# Designing a nanobody against an actinomycete carrier domain

The target was a carrier domain-containing protein from Actinomycetes, possibly just one domain of it.

Target sequence: MTSSGVGHQFVMDFLRERRPDIGPLDPNLDLIESRIISSMMFVEFLYRLEEKTGQEINLEDVVPDDFRTINQIEARFFS

Starting nanobody (VHH, 125 residues): EVQLVESGGGLVQPGGSLRLSCAASGVTSSTYDTGWFRQAPGKGREFVATHEWIDGRGRTNYADSVKGRFTISRDNAGNSVYLQMNSLRAEDTAVYYCLFNPGPGVPEAIFKFYWGQGTQVTVSS

Predicted complex (target, then binder):
């Protein structure tokens, strides 16, 4: 059984390490357009996601639309 | 086309210092994002330090294992990035890679990353 809360919590934990003052986020907020996640944060996030999920993640295969929202990240990597 | 060349690696004793350099060519903007990652033999690539632009401000971030010992910096006039490594330990032994992204001024390139070929750092007595 896949829990939607696990992926959401993983994303929020990562964001608060880099931005400790970040509050609750709408899971449909565009993280890229809002500048909440930078390109360098994104690379670090992918390596941590690979470690967490055991899935090999190739930067060449990344589709930006999979990473715009917390819900999209949950669906792509935690479903 | 952007190209990155790392230098400054070598063999050093525990407690020693090294300064890594990353010379970038083909860069047309001073607001690019950059960082250093490292990879020990048989391990995954690991975040070390980044300098990035968020809301028009430069911010630096460090892995917990290097905070207080490593400093990332940039040449304001050029496209060079540095990593000053002090109080080196055996666990810092790795190939160090610099990383470049054109930054928030080029939104279509947010996922376009350029990596150097790496420079070896070996900390051993």
């Amino acid at each position: 059984m896949t829990s939607s809360g696990v992926g959401h919590q993983f994303v929020m934990d990562f964001l608060r390490e880099r931005r400790p003052d970040i509050g609750p986020l709408d899971p449909n907020l565009d993280l890229i357009e809002s500048r909440i996640i930078s390109s360098m944060m994104f690379v670090e996030f992918l390596y941590r996601l690979e470690e967490k999920t055991g899935q090999e993640i190739n930067l060449e295969d990344v589709v930006p639309d999979d990473f715009r929202t917390i819900n999209q990240i949950e669906a792509r990597f935690f479903s | 086309e952007v190209q990155l060349v790392e230098s400054g690696g070598g063999l050093v004793q525990p407690g020693g210092s090294l300064r890594l350099s990353c010379a970038a060519s083909g860069v047309t903007s001073s607001t690019y994002d950059t960082g250093w990652f490292r990879q020990a033999p048989g391990k995954g690539r690991e975040f070390v330090a980044t300098h990035e632009w968020i809301d028009g401000r430069g911010r630096t971030n460090y892995a917990d294992s290097v905070k207080g010992r490593f400093t990332i910096s940039r040449d304001n006039a050029g496209n060079s990035v540095y990593l000053q490594m002090n109080s080196l330990r055996a666990e810092d032994t790795a190939v160090y890679y610099c990383l470049f992204n054109p930054g928030p001024g080029v939104p279509e390139a947010i996922f376009k990353f350029y990596w150097g070929q790496g420079t070896q750092v070996t900390v051993s007595s």

The site was mostly helical. Binder D33 and N101 hydrogen-bonded to target S39, and binder E52 to target S38, while binder D33, T50, E52 and L99 surrounded target M40. In CDR3, I110, F111 and F113 covered a hydrophobic patch formed by target I32, F42, V43 and P64. Framework residues F37, R45, F47 and W115 lay against target V43, E44, Y47 and L59.

Nothing was measured: all structures and outcomes are computational predictions. Numbering is sequential along each chain, with no antibody scheme applied.

## Around target S39, M40 and F42

In trial 1, introducing D33F and E52D into the starting design greatly decreased its predicted affinity. Phenylalanine in CDR1 could not replace the hydrogen bond to target S39, and the shorter aspartate in CDR2 may have fallen short of target S38. The complex could not be modelled reliably, so these reasons are inferences.

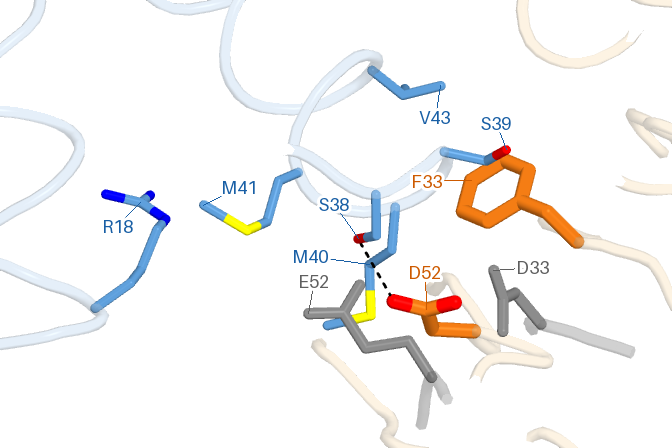
D33F and E52D beside target S38, S39 and M40, with old side chains gray, new ones orange and target residues blue. Only one of the repeated predictions is pictured each time, with dashes for its possible hydrogen bonds; only those that persist from model to model count as bonds in the text.

Trial 2 made T34V, E108D, I110R and F113L, which left the nanobody a weaker predicted binder than the start. Binder I110 had rested on target I32, and binder F113 on target S39, F42 and V43. No dependable structure emerged, but a charged arginine plausibly suited this greasy surface poorly.

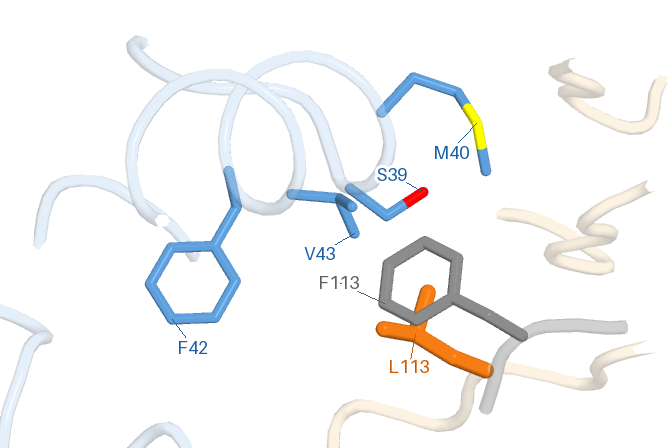
F113L beside target S39, F42 and V43.

Trial 3, with R59K, L99R, I110V and F113W, showed a large loss in computed affinity against the start. The variant's placement was uncertain. One suspect was L99R, which put a charge where leucine had touched the nonpolar target residues M40 and V43, although the bulkier tryptophan could also have interfered.

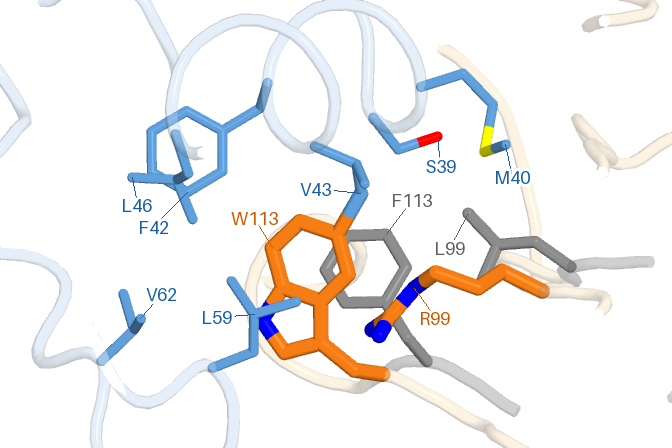
F113W and L99R near target M40, F42 and V43.

For D33W and P104W in trial 4, predicted binding was much worse, and the start remained the current lead. Binder P104 had only grazed target R35, whereas binder D33 had hydrogen-bonded to target S39. Two large rings may have been hard to accommodate, though there was no trustworthy model to check.

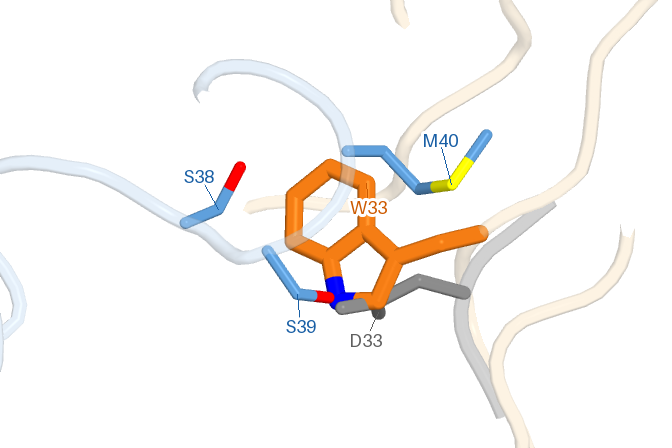
D33W beside target S38, S39 and M40.

## Target R18, M40 and V43

In trial 5, T50D and L99V produced tighter predicted binding than the current lead. The new CDR2 aspartate kept threonine's contact with target M40 and added a salt bridge to target R18. The shorter valine no longer reached target V43. Elsewhere, binder F37 gained contact with target E44, and binder N101 lost its hydrogen bond to target S39. The charge pair was the likeliest benefit, although neither change was tested alone. Both were carried forward.

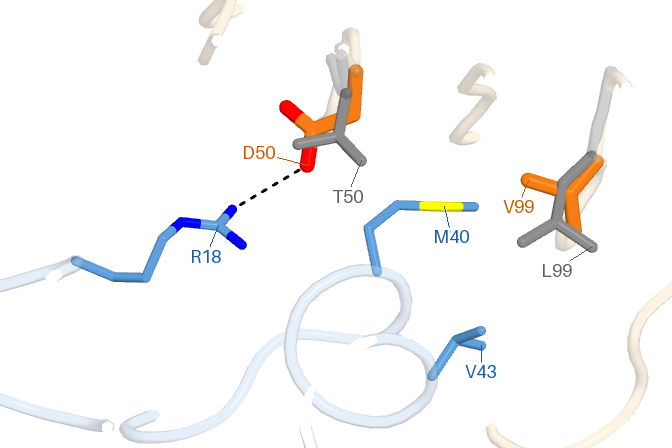
T50D and L99V with target R18, M40 and V43.

Introducing G58W, V99L, G103N and F113L in trial 6 greatly increased predicted affinity. Restoring binder L99 recovered the contact with target V43, while binder L113 only brushed target S39 and V43. Neither W58 nor N103 touched the target consistently.

Binder E52 gained hydrogen bonds to the backbone of target S39 and M40, and binder N101 regained its bond to target S39. A smaller residue at binder position 113 may have let these groups settle closer, but the four changes could not be separated. This variant became the current lead.

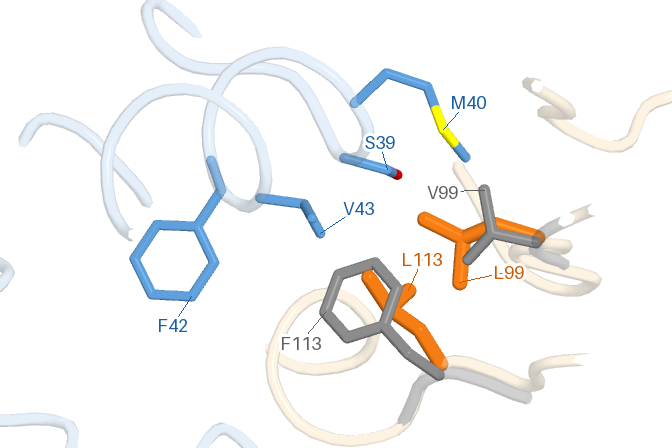
F113L and V99L beside target S39, M40, F42 and V43.

## CDR3 and the patch around target I32 and F42

T34V, I54V, I110G and F111Y, in trial 7, left a much weaker predicted binder. Glycine removed the side chain that had covered target I32, S39 and F42. Tyrosine still reached target I32 and F42, but not V62 and P64. Target R68 gained hydrogen bonds from the CDR3 backbone yet lost its salt bridge with binder E108. Reduced hydrophobic coverage probably mattered more than the two valines, which sat at positions of little contact.

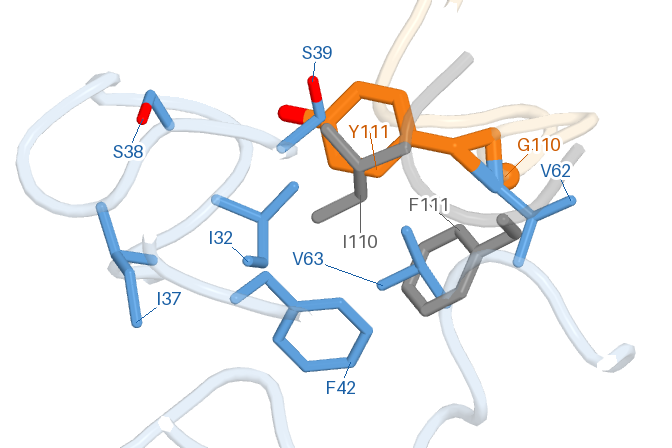
F111Y and I110G near target I32, S39, F42 and V62.

Trial 8 combined G105D, E108W, I110V and F111K, for a loss in computed affinity. Binder D105 added a salt bridge to target R35, and binder W108 exchanged the bridge to target R68 for contact with target I32, F42 and F67. Valine shifted to target F42 and L59, while lysine abandoned the patch that phenylalanine had filled. The new contacts apparently did not make up for those lost.

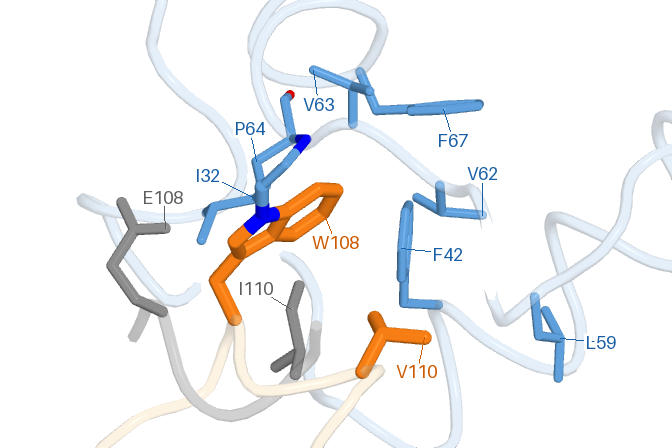
E108W and I110V among target I32, F42, L59 and F67.

With G35S, E52W, L99I and F111L in trial 9, predicted binding worsened sharply. Tryptophan lay against target R35 and S38 but made none of glutamate's hydrogen bonds. Isoleucine lost target V43, and leucine kept only target P64 of phenylalanine's partners. The bridge from binder D50 to target R18 also disappeared. Gains such as serine's contact with target M40 seemed too small to offset this damage.

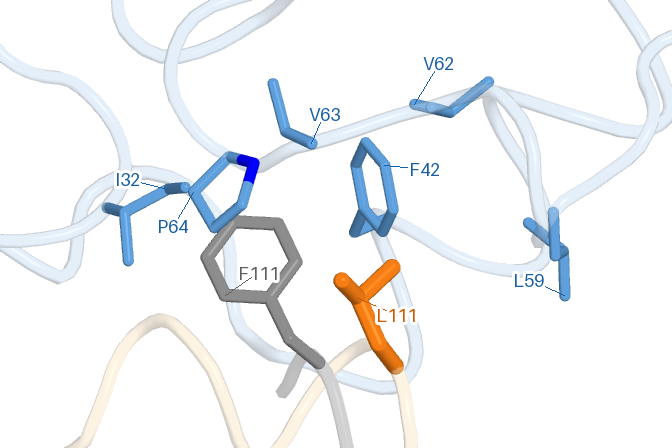
F111L near target I32, F42, V62 and P64.

In trial 10, D55L, I110F, F111L and L113M produced far looser modelled binding than the current lead. Binder L55 reached target R35, binder F110 spread onto target S38, and binder M113 settled against target S39 and V43. However, binder L111 lost target I32, and binder G105 and P107 lost their hold on target R35. With so much packing gained, the contacts did not explain the size of the drop.

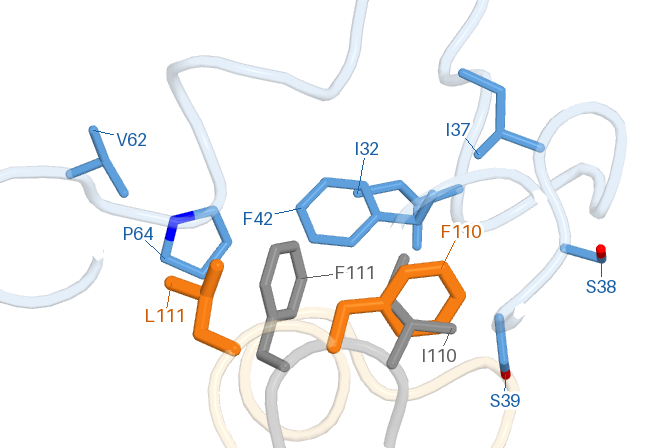
F111L and I110F beside target I32, S39, F42 and P64.

## From target R35 to M40

Introducing N101Y and G105K in trial 11 greatly decreased predicted affinity. Tyrosine touched target S39, M40 and V43 but gave up asparagine's hydrogen bond to S39. The binder backbone at positions 104 and 105 also stopped bonding to target R35. Glycine may have permitted a loop shape that lysine disfavored, or the ring may have displaced the loop.

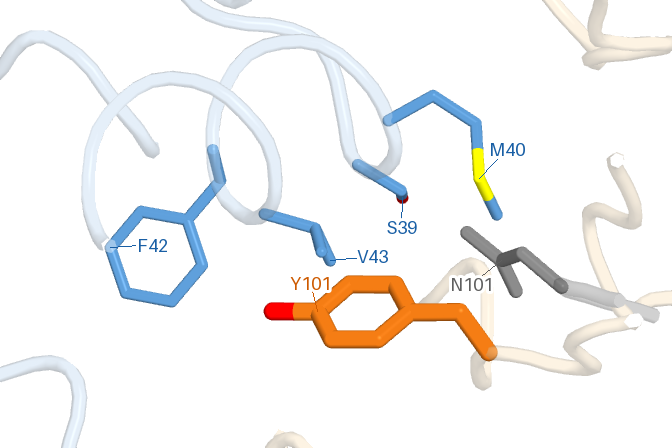
N101Y beside target S39, M40 and V43.

G35R and D50A, in trial 12, left the nanobody a far weaker predicted binder. Alanine could not form the salt bridge to target R18, and arginine added bulk and positive charge where glycine had lain close to target M40. Either could have been responsible, and no reliable binding arrangement was found.

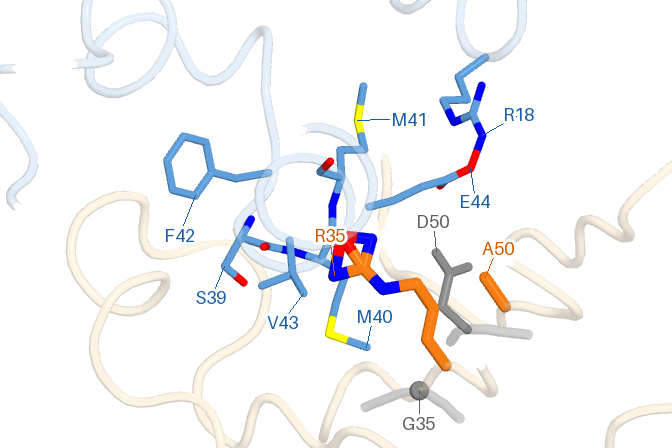
G35R and D50A near target R18, M40 and E44.

Trial 13 carried D33S, T34S, P104E and L113S and showed a loss in predicted affinity. Binder S33 lacked aspartate's hydrogen bond to target S39, although binder E104 supplied another. Binder E52 lost its bonds to the target backbone, and binder E108 its bridge to target R68. These indirect losses may have mattered more than binder positions 34 and 113, whose contacts were faint before and after.

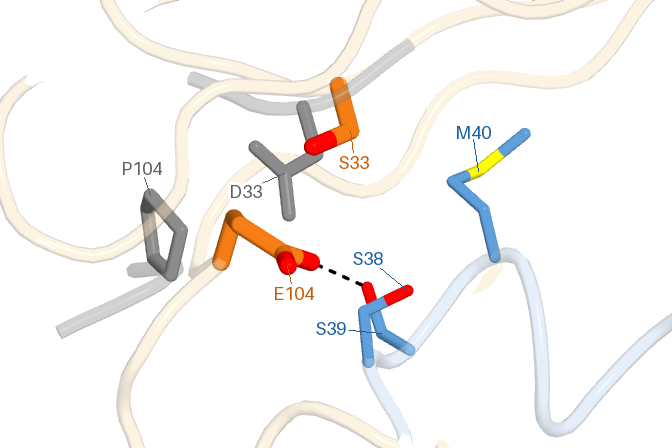
P104E and D33S beside target S38, S39 and M40.

## The hydrophobic surface and its polar rim

For E108Y and F111I in trial 14, predicted binding worsened. Tyrosine removed a negative charge near target E33, but replaced the salt bridge to target R68 with a hydrogen bond and packing. Isoleucine touched only target P64, where phenylalanine had also spanned target I32, F42 and V62. Any relief from repulsion was apparently outweighed.

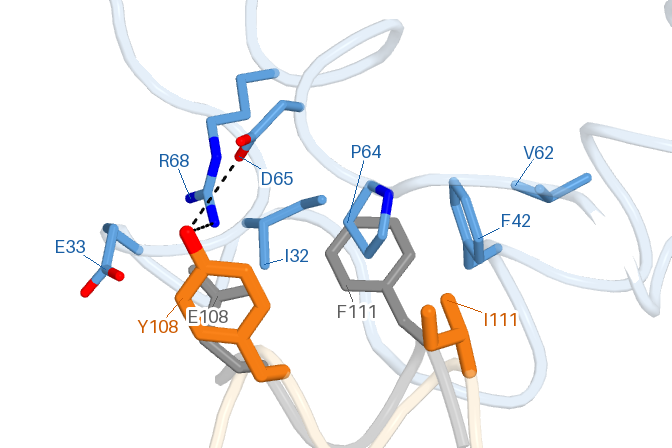
F111I and E108Y with target E33, F42, P64 and R68.

In trial 15, E52K, L99S, I110R and F111Y produced much looser computed binding than the current lead. Lysine could not accept glutamate's hydrogen bonds around target S38 to M40, and the other changes made three hydrophobic contact residues more polar. Several anchors probably failed together, though the model was too uncertain to assign new contacts.

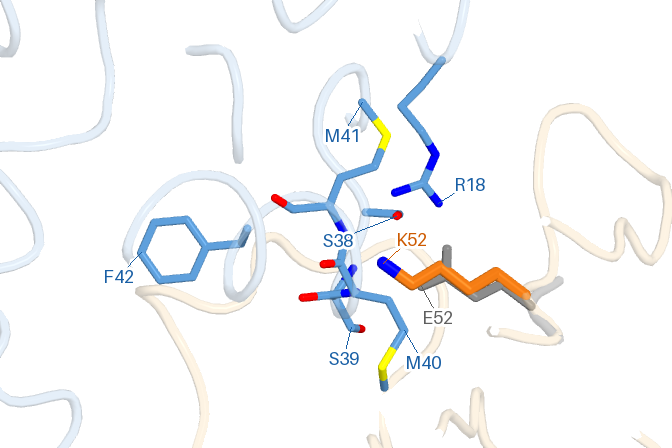
E52K near target S38, S39 and M40, with the variant superimposed on the earlier design's pose.

Introducing L99V and P107L in trial 16 decreased predicted affinity. As in trial 5, valine kept target M40 but missed V43. Proline had rested on target I32, E33 and R35, whereas leucine retained only E33, and binder W115 lost target L59. Thinner packing and a less rigid loop were both plausible causes.

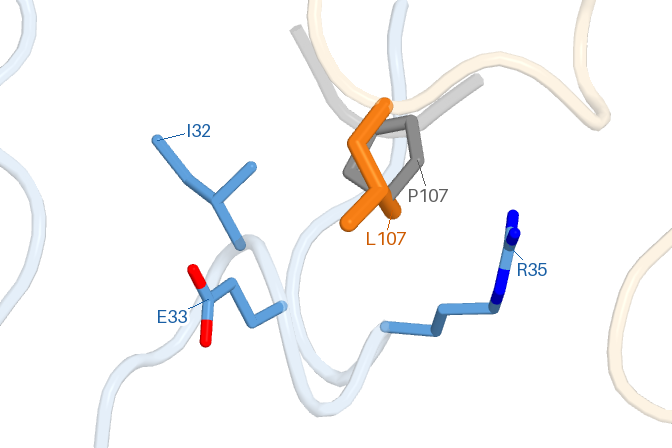
P107L beside target I32, E33 and R35.

## The whole interface

The best design came from trial 6 and differed from the start by T50D, G58W, G103N and F113L. Its predicted binding was far stronger than the start's, and its interface was modelled with moderate confidence.

Final sequence: EVQLVESGGGLVQPGGSLRLSCAASGVTSSTYDTGWFRQAPGKGREFVADHEWIDGRWRTNYADSVKGRFTISRDNAGNSVYLQMNSLRAEDTAVYYCLFNPNPGVPEAIFKLYWGQGTQVTVSS

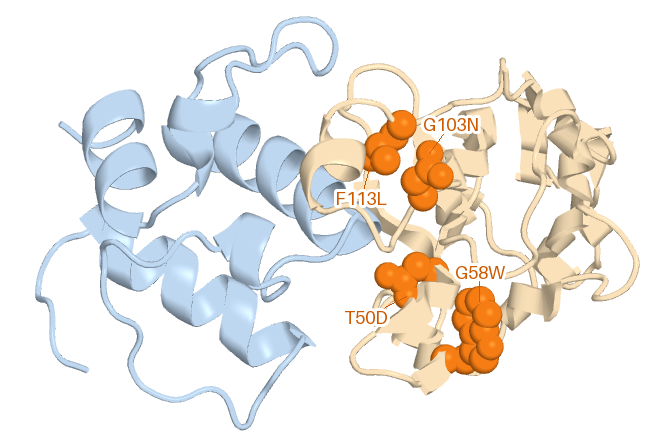
The final complex, with the target pale blue, the binder pale orange and side chains that differ from the start as orange spheres.

Because changes always came in groups, preferences at single positions remain inferences. The predictions favor polar anchors around target M40: aspartate at binder position 50 for target R18, glutamate at 52 for target S38 and the adjoining backbone, and binder D33 and N101 for target S39. They also favor leucine at binder position 99 across target M40 and V43, with binder I110 and F111 covering the patch around target I32 and F42. Leucine sufficed at binder position 113, and framework contacts F37, R45, F47 and W115 were never varied.

At the rim, the predictions favor keeping binder P104, G105 and P107 against target R35, and binder E108 paired with target R68. They disfavor variants that put large rings in place of the hydrogen-bonding groups at binder positions 33, 52 or 101, add positive charge at 99, 110 or 111, or remove the phenyl ring at 111.